The starting design is a 67-residue minibinder that lays its β-sheet against a helical stretch of the target, an SMI1/KNR4 family protein from Streptomyces (possibly just one domain of it). Every structure and every effect on binding described here is a computational prediction, not a measurement.

Target sequence: MNNHIETLRALLPLGEPRGGRMDWGRVEAGICSSLPRDYKELIDSCGGGLVDEYLLLLEPGSSHRAYDLERVLGQRLEANEILWDLEPPPPEVTEDNARLIPWATTDNGEYLYWAAAKGVPPEEWRVLINDASSTVWETYGMTCTEFLASVLNRNITSNILWSRFPLEEHTFRSVREM

Starting binder sequence: RLAAEVEERLRARGIETEKFAPDIVEVLVPDFTAYFFERDGEVKFRVKVGDEKSIVDFDEFEAILDQ

A model of the two together, with the target as the first chain:
């Protein structure tokens, strides 16, 4: 059972659920990809925002450009094309023909993606993490809500993400409050 | 820090730059496409002339500019 949104609400002060829903059909058509159900539910619930003063949870079409999944996706696609002329892509890209779709960033140049492999349901996509200034990648067989809950609970530790993340007392600041 | 030093040296040559992504800077040159980024403590340039792509260091990039 993957009820990680309830876990996240217990860990983070996400606030009142939002009354509106995003037009996911338009979003998915615009990026030419489906997106995982747990992500869509999370964004419909709280929108994008800043987790523990460090991790930027992206939202498609956000008015705050640093939180706009569509903008970051386009920029990372072009950026990775340039960087991969120097260095090999992660195995998920070369071996599994996966497209990398960012769902979170940080203020320190780290990116969190799904590896959207062709023919794989979005709910089965893996989470990948990269420090954009290095060639190191981490891969997690988790959904984005599972990953986020697990790192906030300290059930997992990333060697790429900032060593002071997560905070002792977790925070969330919605983009709409920015 | 290395990026800021590179930007200043390019500006001294009259070459403007523009942030392309948090980790990549576009070098605004008239005859080809160029970007620079930092890797392992070094600055690298990706240069594209027509369909031909190459990765060079700053000394090599300056040599290209001087042609």
């Amino acid at each position: 059972m993957n009820n990680h949104i309830e876990t996240l609400r217990a860990l983070l002060p996400l606030g009142e659920p939002r009354g509106g829903r995003m037009d996911w059909g338009r979003v998915e058509a615009g990026i030419c990809s489906s997106l995982p159900r747990d992500y869509k539910e999370l964004i419909d619930s709280c929108g994008g925002g800043l987790v523990d003063e460090y991790l930027l949870l992206l939202e498609p079409g956000s008015s705050h450009r640093a939180y706009d999944l569509e903008r970051v996706l386009g920029q990372r696609l072009e950026a990775n094309e340039i960087l991969w002329d120097l260095e090999p892509p992660p195995p998920e890209v070369t071996e599994d023909n996966a497209r990398l779709i960012p769902w979170a960033t940080t203020d320190n140049g780290e990116y969190l993606y799904w590896a959207a492999a062709k023919g794989v349901p979005p709910e089965e996509w893996r989470v990948l993490i990269n420090d954009a200034s290095s060639t190191v990648w981490e891969t997690y067989g988790m959904t984005c809500t599972e990953f986020l809950a697990s790192v906030l609970n300290r059930n997992i530790t990333s060697n790429i993400l900032w060593s002071r993340f997560p905070l002792e007392e977790h925070t969330f600041r919605s983009v709409r409050e920015m | 820090r290395l990026a800021a030093e590179v930007e200043e040296r390019l500006r001294a040559r009259g070459i403007e730059t523009e942030k392309f992504a948090p980790d990549i800077v576009e070098v605004l040159v008239p005859d080809f496409t160029a970007y620079f980024f930092e890797r392992d403590g070094e600055v690298k340039f990706r240069v594209k002339v027509g369909d031909e792509k190459s990765i060079v260091d700053f000394d090599e990039f300056e040599a290209i500019l001087d042609q």

In the middle of the interface, the binder's I24, Y35, F37 and I55 cover a hydrophobic patch formed by the target's A79, I82, L83 and L86, while binder F20 rests on target E78 and A79. Charged pairs lie around this patch: binder D23 with target R76, binder R46 and K53 with target D85, and binder R39 with target E87. R39 also reaches the target loop containing A132, S133 and S134.

Each mutant carries substitutions in the binder and is compared with the baseline, the best design up to that point.

## Mutant 1: R46V and K53H

With its two substitutions taken together, the R46V/K53H mutant may well bind the target less tightly than the baseline. The starting design stays in place.

R46 on strand 4 and K53 on strand 5 both form salt bridges with target D85, and R46 also lies against target I82. The mutant has no reliable docked structure, so its contacts are unknown. Valine is uncharged and histidine mostly neutral, which plausibly leaves D85 without a partner, but we cannot divide the effect between them.

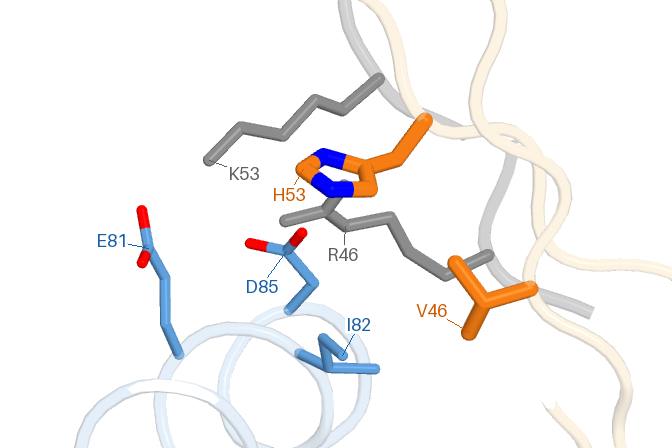
R46V and K53H near target E81, I82 and D85, with old side chains in gray, new ones in orange and target residues in blue. Here and below, any dashes link polar atoms that lie close in one sampled model; a bond that most other predictions lack is treated as absent in the text.

## Mutant 2: K44D

Adding K44D to the binder should make binding weaker, and it is not kept.

K44, on strand 4, only grazes target L86, and the mutant cannot be placed on the target with confidence. So faint a contact does not explain the result. Charge might: the substitution puts a negative side chain near a surface that already carries the target's D85 and E87.

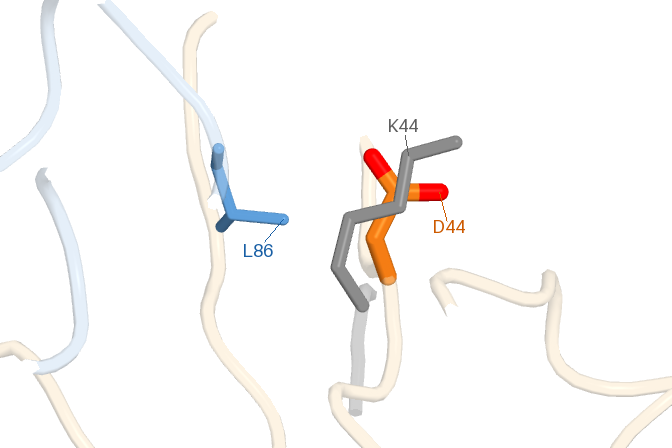
K44D beside target L86.

## Mutant 3: R39F and K53L

Introduced together, R39F and K53L give a predicted affinity that is compromised. The baseline is unchanged.

From strand 3, R39 lies along target L83 and L86, pairs with E87 and hydrogen-bonds to the backbone of A132 and S133. K53 pairs with target D85. No trustworthy binding mode emerges for the mutant. Phenylalanine and leucine can supply neither salt bridges nor side-chain hydrogen bonds, a likely cost at these polar sites, though either substitution could be responsible.

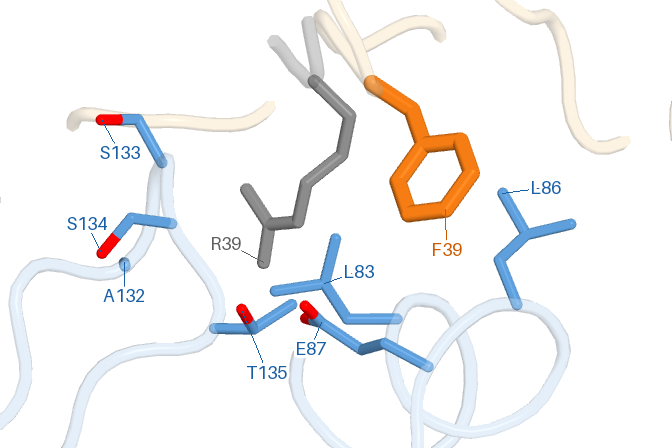
R39F among target L83, L86, E87 and the loop from A132 to T135.

## Mutant 4: F20S and D23G

For the F20S/D23G mutant, we'd expect binding to be weaker than the baseline's, so neither substitution is retained.

F20, on strand 1, covers target E78 and A79. D23, in the following loop, forms a salt bridge with target R76 and touches A132. The mutant's position on the target is uncertain. Removing an aromatic ring and a charge together probably leaves this edge with little to hold it, and glycine may also loosen the loop.

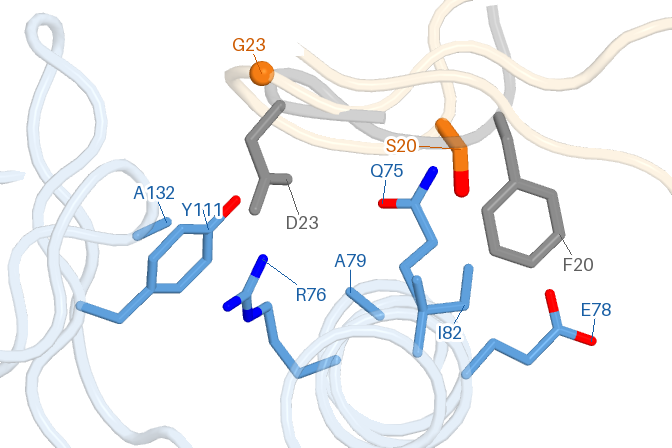
F20S and D23G with nearby target residues, including R76, E78, A79 and A132.

## Mutant 5: R46K

The R46K mutant is predicted to bind the target about as well as the baseline, which keeps its arginine.

Like arginine, lysine touches target I82 and forms a salt bridge with D85. It also packs against D85 and hydrogen-bonds to the backbone of I82, while binder F37 loses touch with target I82 and L86. These changes may offset each other. A long, positive side chain seems to meet the need here, whichever of the two it is.

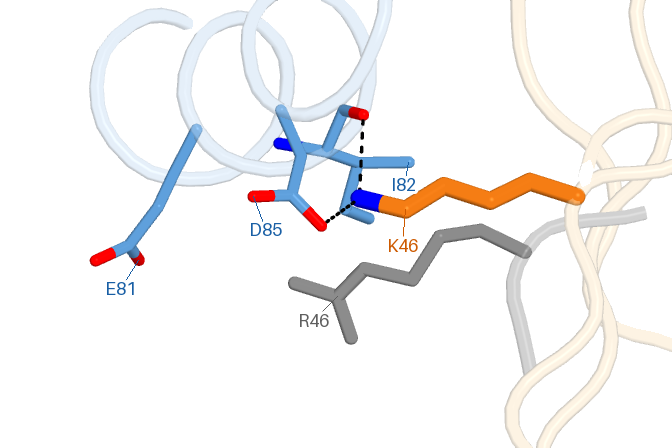
R46K next to target E81, I82 and D85.

## Mutant 6: F37W

Taken alone, F37W may well leave the binder holding the target less tightly than the baseline does. It is dropped.

F37 sits on strand 3, in the middle of the sheet, against target I82, L83 and L86. With tryptophan, no dependable complex is obtained. The larger ring may simply not fit: a hydrophobic patch rewards extra bulk only if there is room for it.

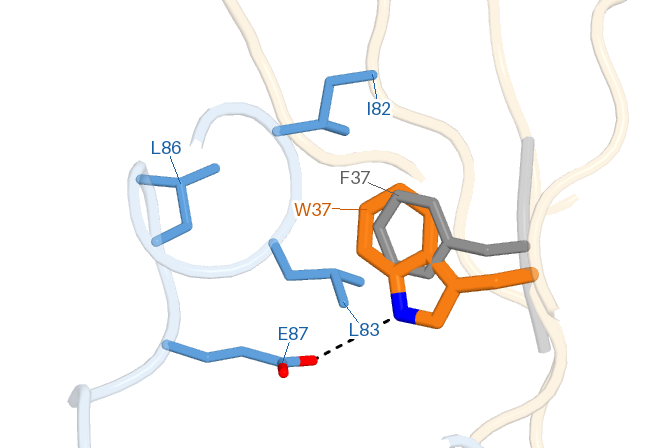
F37W facing target I82, L83, L86 and E87.

## Mutant 7: F37L

Adding F37L to the binder should make binding much tighter. This mutant becomes the baseline.

Where phenylalanine meets target I82, L83 and L86, leucine touches only L86, and binder R46 now reaches L86 too. The contacts alone do not account for so large a gain. Read alongside F37W, the result suggests that space is tight, and that a smaller hydrophobic side chain lets the sheet settle more comfortably on the helix.

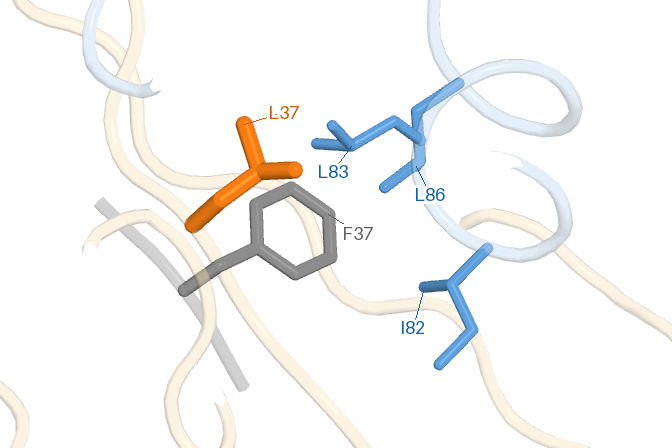
F37L against target I82, L83 and L86.

## Mutant 8: I24L and T33S

Introduced into the binder, I24L and T33S give a computed affinity that is improved. Both join F37L in the baseline.

In the preceding baseline, I24 on strand 2 touches target A79 and I82. Leucine keeps these and extends to L83, and binder R46 gains packing against target D85. Position 33, on strand 3, makes no lasting contact as either threonine or serine. Leucine branches farther from the backbone than isoleucine and may suit the patch better, but the pair is tested only together, so neither can claim the gain.

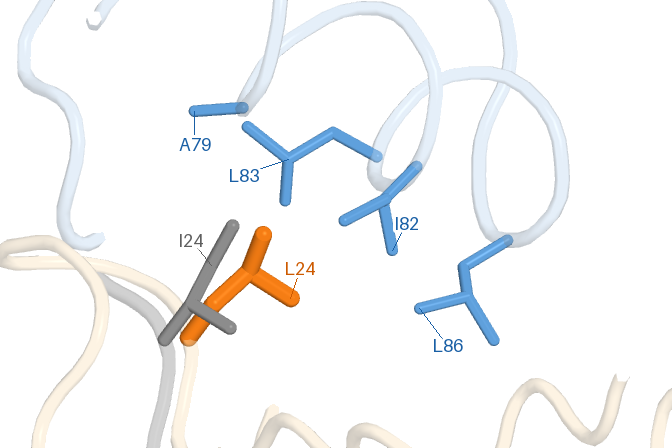
I24L near target A79, I82, L83 and L86.

## Mutant 9: R39I

For the R39I mutant, we'd expect binding to be far weaker than the baseline's. Arginine stays.

In this baseline, R39 forms its salt bridge with target E87 and hydrogen-bonds to the backbone of A132, S133 and S134. Isoleucine merely rests against E87 and T135. This single substitution supports what mutant 3 could only suggest: an acid and a row of backbone carbonyls appear to need arginine's charge and hydrogen-bond donors, for which hydrophobic contact is a poor exchange.

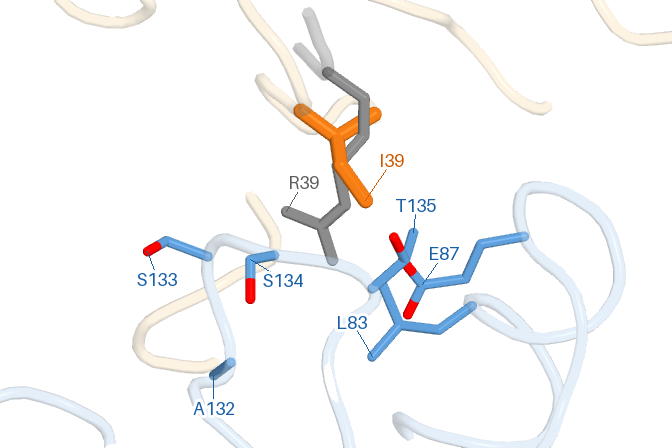
R39I with target L83, E87 and the loop from A132 to T135.

## Mutant 10: F45N and I55V

The F45N/I55V mutant binds the target worse in the prediction, and the baseline stands.

I55, on strand 5, touches target D85 and L86, whereas the shorter valine reaches only L86. Binder R39 also stops packing against target S133. Position 45, on strand 4, just brushes L86 both before and after. The loss could come from thinner coverage at 55, or from a polar asparagine unsettling the binder's own fold at 45.

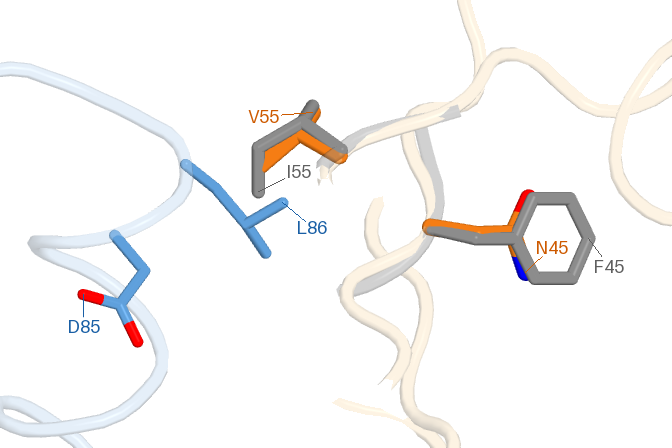
I55V and F45N near target D85 and L86.

## Mutant 11: Y35L

On its own, Y35L may well make the binder hold the target far less tightly than the baseline does. It is not carried forward.

Y35, on strand 3, lies against target I82. Leucine loses that contact and meets E78 instead, suggesting that the binder has shifted. The broad ring probably helps seat the sheet on I82. Note that exchanging an aromatic residue for leucine has opposite predicted effects at 35 and 37, although they are neighbours on the same face of one strand.

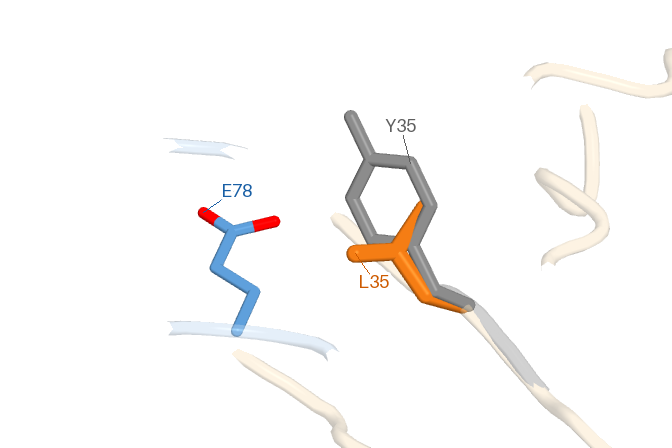
Y35L near target E78, with the old binder laid onto the new pose.

## Mutant 12: R46Y

Adding R46Y to the binder should make binding much weaker, so R46 remains.

Arginine packs against target I82, D85 and L86 and forms a salt bridge with D85. Tyrosine still touches I82 and D85 but gives up the salt bridge and L86, and binder I55 loses contact with D85 as well. Since lysine is tolerated here and both mutants lacking the charge fare worse, positive charge is the likely requirement.

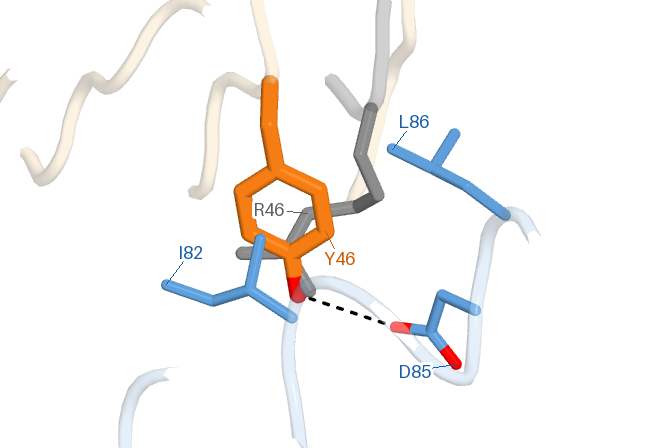
R46Y beside target I82, D85 and L86.

## Mutant 13: D23E

Introduced into the binder, D23E gives a modelled affinity that is improved. It enters the baseline.

Aspartate and glutamate have the same partners: a salt bridge with target R76 and packing against L83 and A132. Elsewhere, binder R39 trades packing on target S133 for T135, and binder L24 loses L83. These small shifts offer no clear explanation. Glutamate's extra methylene may let the loop reach R76 with less strain.

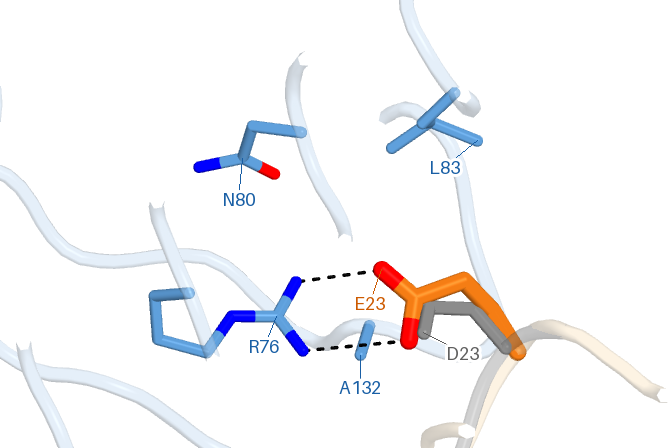
D23E among target R76, N80, L83 and A132.

## Mutant 14: Y35R and R39Y

For the Y35R/R39Y mutant, we'd expect binding to be far weaker than the baseline's. Neither substitution is adopted.

R35 keeps tyrosine's contact with target I82 and adds a salt bridge to E78. Y39 packs on target L86 and hydrogen-bonds to its backbone, abandoning arginine's links to E87 and the loop from A132 to T135.

The binder appears to slide. Its F20 and A21 now meet target Q75, while its F20, P22 and K44 lose their holds on target I82, A132 and the L86 backbone, respectively. Given Y35L and R39I, both substitutions may contribute, and the new salt bridge evidently does not compensate.

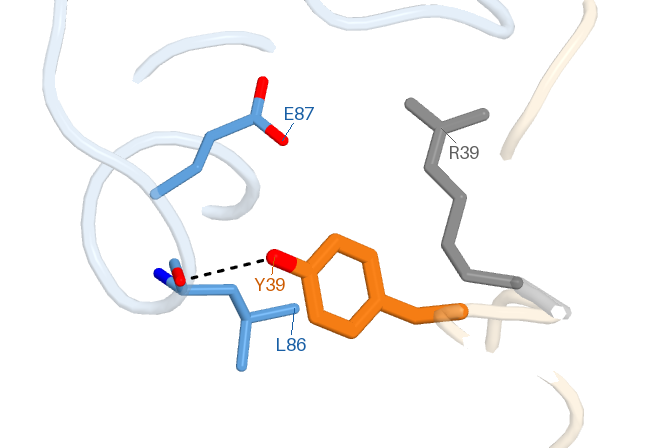
R39Y near target L86 and E87, with the old binder laid onto the new pose.

## Mutant 15: D51E

The D51E mutant is expected to bind the target about as well as the baseline, which is kept.

Position 51 lies in a binder loop and has no persistent target contact with either side chain. The same lengthening that helps at position 23 presumably does little here because there is no partner to reach.

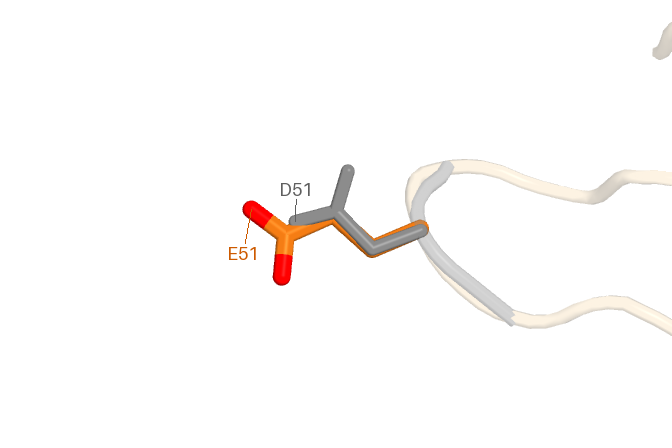
D51E, with no target residue close enough to be drawn.

## What the predictions favor

The best design is mutant 13, which carries D23E, I24L, T33S and F37L. Its interface is modelled with confidence, and it is predicted to bind far better than the starting design.

Final binder sequence: RLAAEVEERLRARGIETEKFAPELVEVLVPDFSAYFLERDGEVKFRVKVGDEKSIVDFDEFEAILDQ

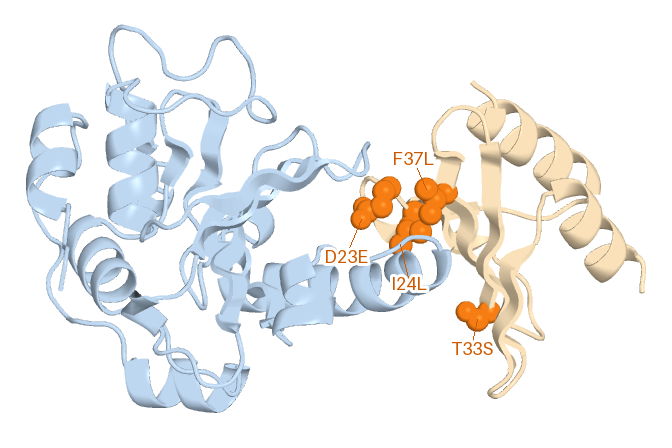
The final complex, with the target in pale blue, the binder in pale orange and side chains that differ from the start as orange spheres.

Over the target's hydrophobic patch of A79, I82, L83 and L86, the predictions favor well-fitted side chains: leucine at binder position 37 and tyrosine at 35. Binder F20, L24 and I55 complete the cover, though each is varied only alongside another position.

Around the patch, they favor matching charges. Binder position 23 does best with glutamate for target R76. Position 39 wants arginine for target E87 and the backbone of A132 to S134. Position 46 wants arginine or lysine for target D85, with binder K53 alongside.

The predictions argue against large rings at binder position 37, giving up the tyrosine at 35, an aspartate at 44, and uncharged replacements at 39 or 46.